# Recognition of a Paenibacillus Tetratricopeptide Repeat Protein by a Minibinder

The starting design is a helical minibinder of 64 residues, modelled against a tetratricopeptide repeat protein from Paenibacillus. All structures and binding outcomes here come from computation, and none has been measured.

Target: MILMARDKTKPLEKLRWSKAGLKLLDAAVRASPKDDMIRVLRGKACNKLPEKHFRRTATAIEDFAYLVDRKERNEVSFTDKEYSQLVYDLGDAYSRIGRNRDAIATLRKLDGMSIDPELRRLVTERLQSLAGKPEVEVVPQESGASSILLGIAAQATARALQTWAENQRKKEEEARRREEQRRKKRKKRRRR

Starting binder: MDRKEILKSLAKFTNNPDAFKDFAIFLAMIFSDDDDEDDYSKIDDKVESAEKVFKKEKKKKKKF

Predicted structure:
């Protein structure tokens, strides 16, 4: 009991911040749906949040697809590098939710383009990984079981926020450990 | 992209200063590396900066 209450303080705050942030971005897109900066912000935010809990990868796809269409109609001045990254992110988002045919079609937009070799390798690996895979429907199952779903969703959300928060703490610890090792190596080199 | 410019651009989409402060923390949380997520003193600085931007943008009072 005490551990669960203590562990939930930071995940609940992060959930609150995420809900408030998404609410503001959603309002901004509703008010200015053609503002490319706002679409980039919401798309990146939704793409970075865990799909399992926030279920916002479809929103990221909407915003990225909007931006891709704008660039292809020459209505925004993205560089080829920005366009290719956006197309990769869109295809990756499609793949994440099982829309594999859309992922393949999206990534193939980069065929014949001169793109960063590292990005070309990622695109090639993703296309190979997607070849022959069935289309997976990620169906929002919100209807029919609202009372049961509320209980399950609340528990799943809390556990997944704990997992997400724990992964962030592990990233922090590893980064701090790497910084300490770099400081120790710098001290050794100076003594030499 | 400058976070101050992002905040200035987004201030007009809410009249709730607490929601705007939460947005500023959210922006730092998802677009920053590890440093910003693990230091509440840095969060306070971001909240203060967001509060200044919000007050300034709302003082303009011009219809958006």
């Amino acid at each position: 009991m005490i551990l669960m209450a203590r562990d939930k303080t930071k995940p609940l705050e992060k959930l609150r911040w995420s809900k408030a942030g998404l609410k503001l971005l959603d309002a901004a897109v509703r008010a200015s749906p053609k503002d490319d900066m706002i679409r980039v912000l919401r798309g990146k935010a939704c793409n970075k949040l865990p799909e399992k809990h926030f279920r916002r990868t479809a929103t990221a796809i909407e915003d990225f697809a909007y931006l891709v269409d704008r660039k292809e109609r020459n209505e925004v001045s993205f560089t080829d590098k920005e366009y290719s990254q956006l197309v990769y992110d869109l295809g990756d988002a499609y793949s994440r939710i099982g829309r594999n045919r859309d992922a393949i079609a999206t990534l193939r937009k980069l065929d014949g383009m001169s793109i960063d070799p590292e990005l070309r390798r990622l695109v090639t690996e993703r296309l190979q990984s997607l070849a022959g895979k069935p289309e997976v429907e990620v169906v929002p199952q919100e209807s029919g079981a609202s009372s049961i779903l509320l209980g399950i969703a609340a528990q799943a959300t809390a556990r997944a926020l704990q997992t997400w928060a724990e992964n962030q703490r592990k990233k922090e610890e590893e980064a701090r450990r790497r910084e300490e090792q770099r400081r120790k190596k710098r001290k050794k080199r100076r003594r030499r | 992209m400058d976070r101050k410019e992002i905040l200035k651009s987004l201030a007009k989409f809410t009249n709730n200063p607490d929601a705007f402060k939460d947005f500023a923390i959210f922006l730092a949380m998802i677009f920053s590396d590890d440093d910003d997520e693990d230091d509440y003193s840095k969060i306070d600085d971001k909240v203060e900066s967001a509060e200044k931007v919000f007050k300034k943008e709302k003082k303009k009072k011009k219809k958006f």

The binder's first helix lays I6, L10 and F13 against target A28, A31, I38 and L41. Its second helix places F23 on target G21, L24 and L25, and F26 among target W17, S18, G21, L22, A45 and L49. Binder I30 and F31 cover target L41, K44, A45 and K48, while binder D22 forms a salt bridge with target R16.

## 1. E37Q and Y40E

With E37Q and Y40E included, the binder is predicted to track the parent sequence closely. Binder position 37, in a loop, has no steady contact either way. In the third helix, Y40 rests on target K10, whereas E40 only grazes target R6, so the tyrosine contact appears dispensable.

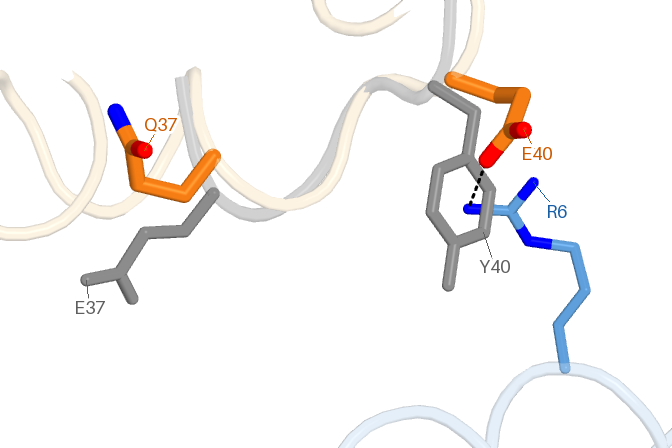
Y40E and E37Q near target R6, with old side chains in gray, new ones in orange and target residues in blue. These views use one predicted model apiece and draw its polar contacts as dashes; the description keeps to bonds found in a majority of the models.

## 2. L10Y, I25N and D34R

Here is what L10Y, I25N and D34R do: they lower predicted affinity. Binder position 10 leaves target I38 for T157 and A160, and the pose shifts, taking binder F13 off target A28, A31 and I38. Binder N25 still touches target W17, and binder R34 gains a backbone hydrogen bond to target K48. The lost nonpolar packing may outweigh the gains.

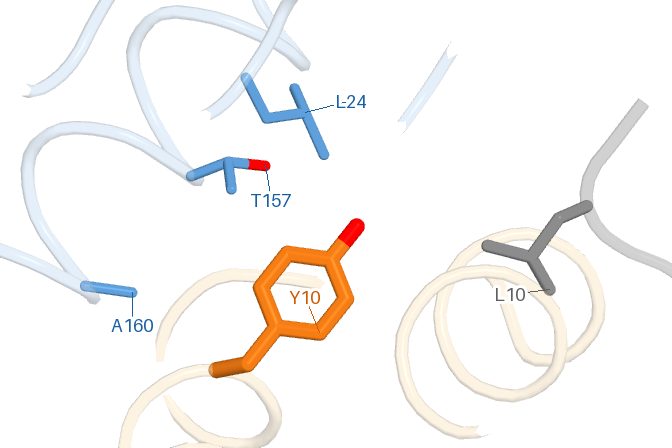
L10Y with target L24, T157 and A160.

## 3. F23M, E37D and Y40N

On the matter of F23M, E37D and Y40N, predicted binding is essentially unaffected. In a shifted pose, binder M23 keeps target G21 and L24 but misses L25, which binder L10 picks up. Binder D37 gains a salt bridge to target K14 and a backbone hydrogen bond to target K10, which binder N40 relinquishes. These exchanges may balance.

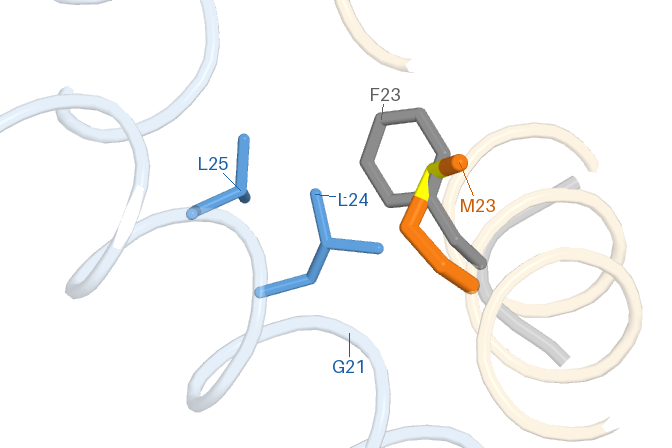
F23M with target G21, L24 and L25.

## 4. S9K and A19L

Carrying S9K and A19L, the binder is expected to outbind the parent sequence. In the first helix, S9 only brushes target M37, whereas K9 lies along target M37 and I38 and forms a salt bridge with D35. In the second, L19 extends alanine's glancing contact into packing on target A20 and K23. Both longer side chains plausibly help, and both are carried forward.

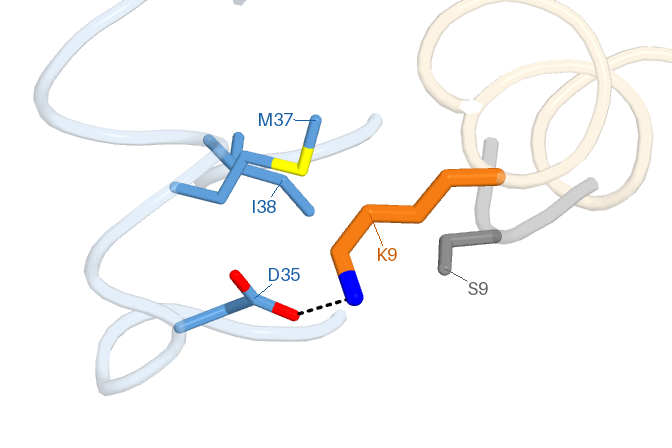
S9K with target D35, M37 and I38.

## 5. F26A and F31Y

Together, F26A and F31Y sharply lower predicted affinity, and no reliable pose emerges. Alanine removes the ring that spans target W17, S18, G21, A45 and L49. Tyrosine adds a hydroxyl to the ring lying on target L41 and K44. A cavity at binder position 26 is a likely cause, though the effects cannot be separated.

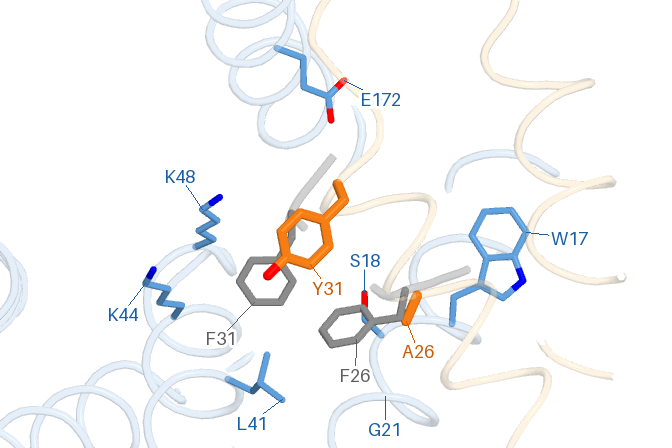
F26A and F31Y laid onto the parent pose, near target W17, S18, G21, L41, K44 and K48.

## 6. F23M, I25V and E37K

For F23M, I25V and E37K, computed binding holds about steady. Binder M23 again keeps target G21 and L24 without L25, and the smaller binder V25 still reaches target W17. Binder K37 finds no lasting partner. Flexible, nonpolar methionine seems an adequate substitute for the ring.

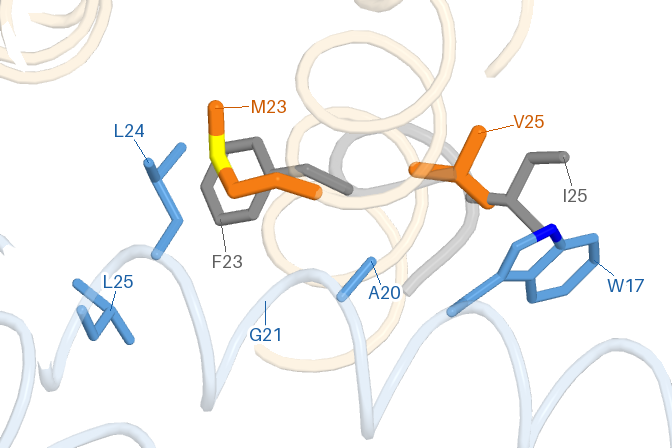
F23M and I25V with target W17, A20, G21, L24 and L25.

## 7. L10Y and I30F

With L10Y and I30F, the binder is predicted to roughly match the parent sequence. The pose shifts, and binder Y10 spreads from target L24 onto L25, A28, I38 and L41. Binder F30 gains target L49 but loses W164 and the backbone hydrogen bond to K48. Tyrosine can evidently fit at position 10, so design 2 cannot be blamed on it alone.

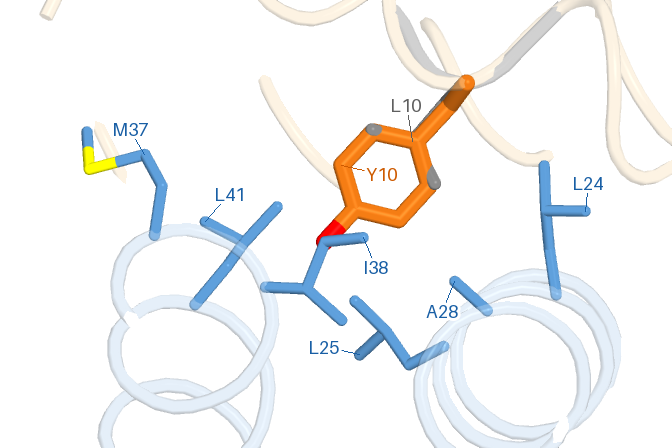
L10Y with target L24, L25, A28, M37, I38 and L41.

## 8. F13Y, I25R and M29Y

The effect of F13Y, I25R and M29Y is to raise predicted affinity. Binder Y13 preserves the packing on target A28, A31 and I38 and adds a hydrogen bond to S32, in a target loop. Binder Y29 retains target K14 and W17. Binder R25 stays on target W17, despite approaching the like charge of target R16. The hydrogen bond is an attractive explanation, but it is not isolated. All three mutations join the parent sequence.

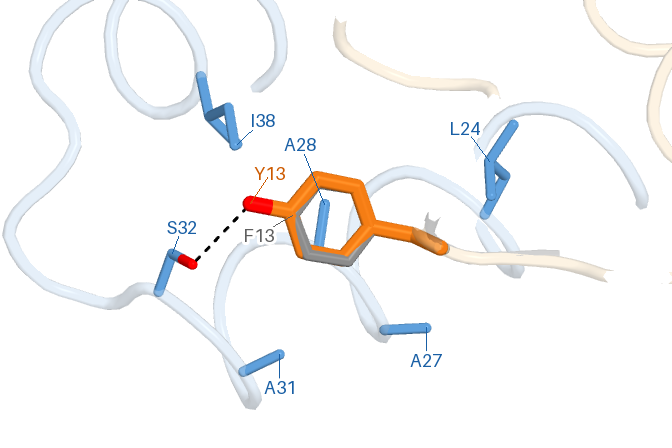
F13Y with target L24, A27, A28, A31, S32 and I38.

## 9. F26L, D39E and S49Q

As for F26L, D39E and S49Q, predicted binding barely changes. Binder L26 keeps most of the ring's partners, exchanging target A45 for L22 as the pose shifts. Binder positions 39 and 49, in the third helix, stay off the target. Leucine seems long enough to serve at position 26 here.

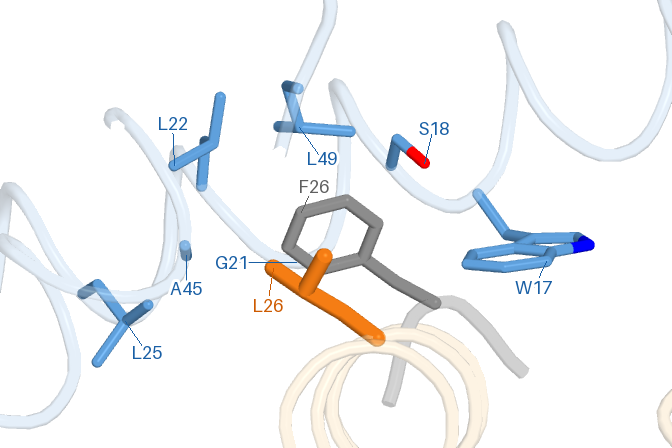
F26L with target W17, S18, G21, L22, L25, A45 and L49.

## 10. K9E, R25V and F26V

With K9E, R25V and F26V, the binder is expected to fall far below the parent sequence, and it has no dependable pose. Binder E9 would set a negative charge near target D35, and short, branched V26 would probably underfill the site beside target G21. Valine at binder position 25 is less suspect, being tolerated in design 6.

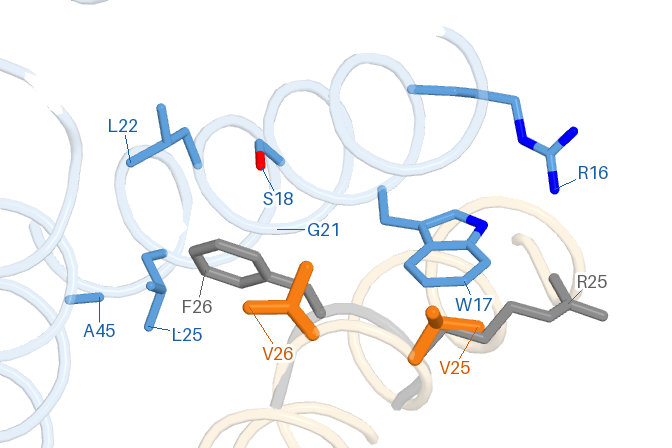
F26V and R25V laid onto the parent pose, near target R16, W17, S18, G21, L22, L25 and A45.

## 11. D22E and F26Y

Combining D22E and F26Y lowers predicted affinity. Binder E22 keeps the salt bridge to target R16 and now hydrogen bonds to W17 instead of packing on it. Binder Y26 and I30 both lose target L49. The added hydroxyl may suit this largely nonpolar site poorly, although the longer acid could also contribute.

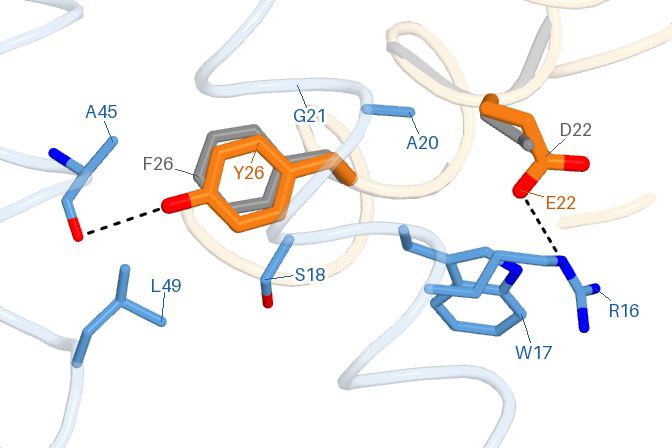
F26Y and D22E with target R16, W17, S18, A20, G21, A45 and L49.

## 12. Y13F, F20I and F26L

In the case of Y13F, F20I and F26L, predicted binding suffers. Binder F13 cannot hydrogen bond to target S32, while binder position 20 merely skims target L24 either way. The pose shifts, and binder L26 trades target L49 for L22. Since design 9 tolerates F26L, the missing hydroxyl is a reasonable suspect, though F20I may matter too.

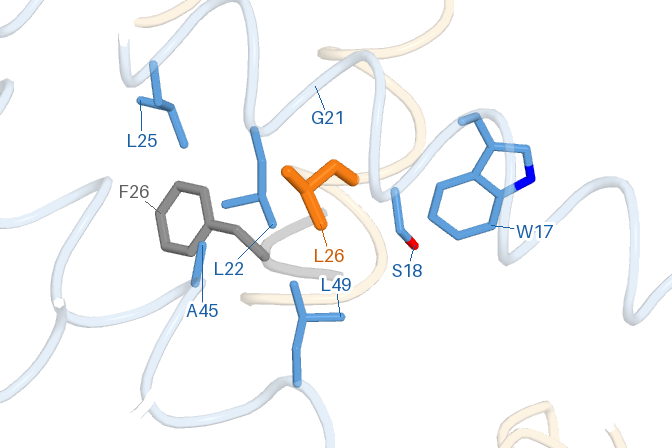
F26L with target W17, S18, G21, L22, L25, A45 and L49.

## 13. E5D, F26W and Y29Q

Given E5D, F26W and Y29Q, the binder is predicted to underperform the parent sequence. Binder D5 loses a marginal contact with target M37, and binder Q29 keeps target K14 and W17. Binder W26 reaches target L22 and L25 but loses L49, and binder I30 and F31 also shed contacts. The larger ring may disturb its neighbours' fit.

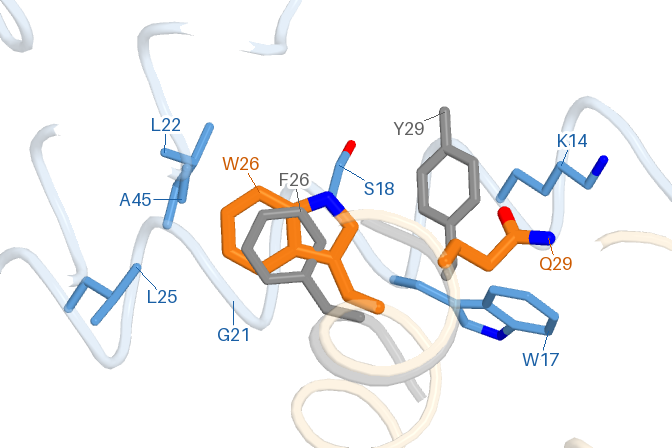
F26W and Y29Q with target K14, W17, S18, G21, L22, L25 and A45.

## 14. K9N and I30L

Introducing K9N and I30L leaves predicted affinity about unchanged. Binder N9 retains only target M37, and binder L30 keeps target K48 while exchanging L49 for A45. The salt bridge to target D35 thus appears optional, which cautions against crediting it for design 4.

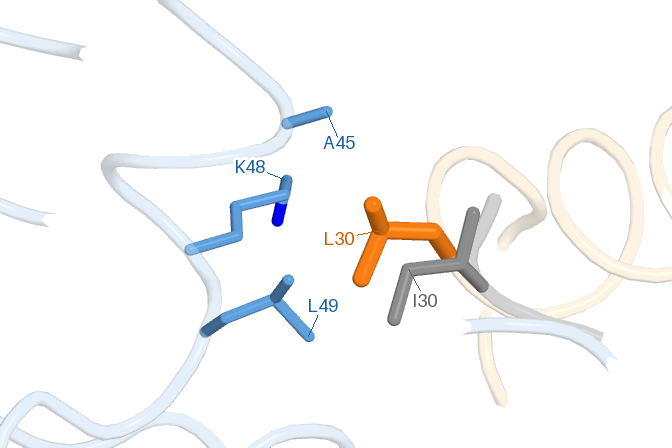
I30L with target A45, K48 and L49.

## 15. L19E, F26I and F31P

With regard to L19E, F26I and F31P, predicted binding suffers severely. Binder E19 only grazes the target, and binder I26 loses target W17, A45 and L49. Binder P31 gives up target L41, K44 and A45, and proline may also distort the second helix. Much of that helix's nonpolar packing disappears at once, which probably explains the drop.

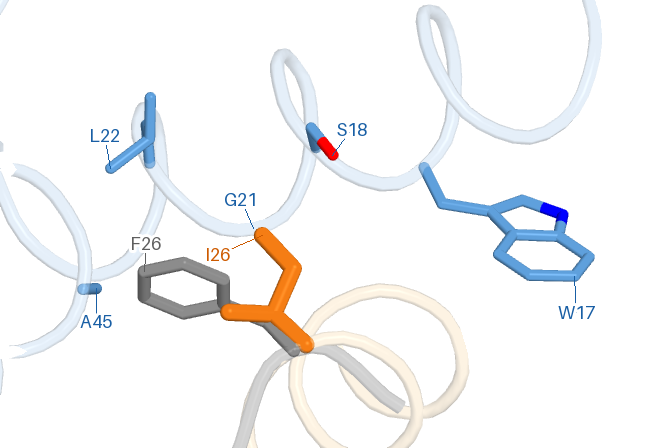
F26I with target W17, S18, G21, L22 and A45.

## 16. K9T, Y29L and Y40E

Bearing K9T, Y29L and Y40E, the binder is expected to keep pace with the parent sequence. Binder T9 holds target M37 and I38 without the salt bridge, and binder L29 keeps target K14 but loses W17. Binder E40 gains a salt bridge to target K10, which may offset these losses.

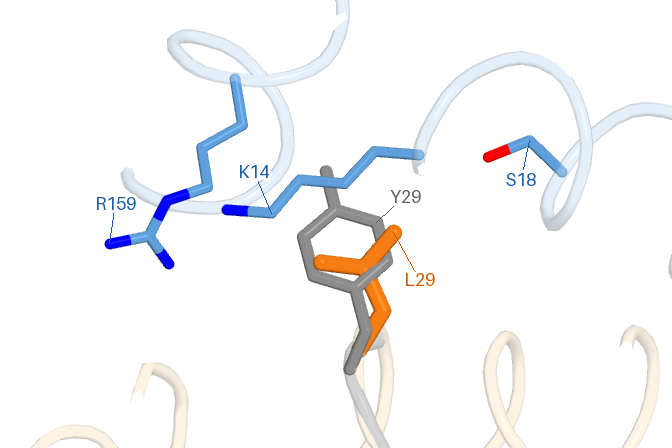
Y29L with target K14, S18 and R159.

## What the target asks of a binder

The best design overall is design 8, which carries S9K, A19L, F13Y, I25R and M29Y and is predicted to outbind the starting design.

Final binder: MDRKEILKKLAKYTNNPDLFKDFARFLAYIFSDDDDEDDYSKIDDKVESAEKVFKKEKKKKKKF

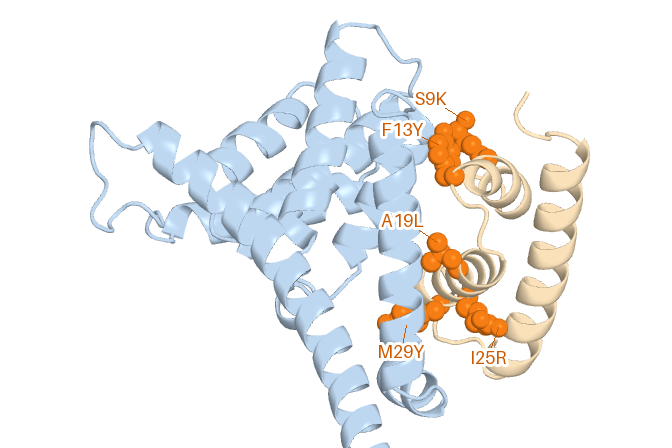
The final complex, with the target in pale blue, the binder in pale orange and the mutated side chains as orange spheres.

The predictions favor a nonpolar face across the binder's first two helices. At its centre, position 26 prefers phenylalanine against target W17, S18, G21, A45 and L49, with leucine sometimes tolerated. Every design with alanine, valine or isoleucine there fares far worse, and those with tyrosine or tryptophan fare worse, though always alongside other mutations. Binder F31 is worth keeping over target L41 and K44, while positions 10, 23 and 30 accept other bulky, largely nonpolar side chains.

Around this core, the models favor binder Y13, whose ring packs while its hydroxyl reaches target S32, along with binder L19 on target A20 and binder D22 opposite target R16. Binder position 9 accepts lysine or a neutral polar residue, but an acid facing target D35 is best avoided, as is proline at position 31. Binder positions 37, 39, 40 and 49 appear permissive.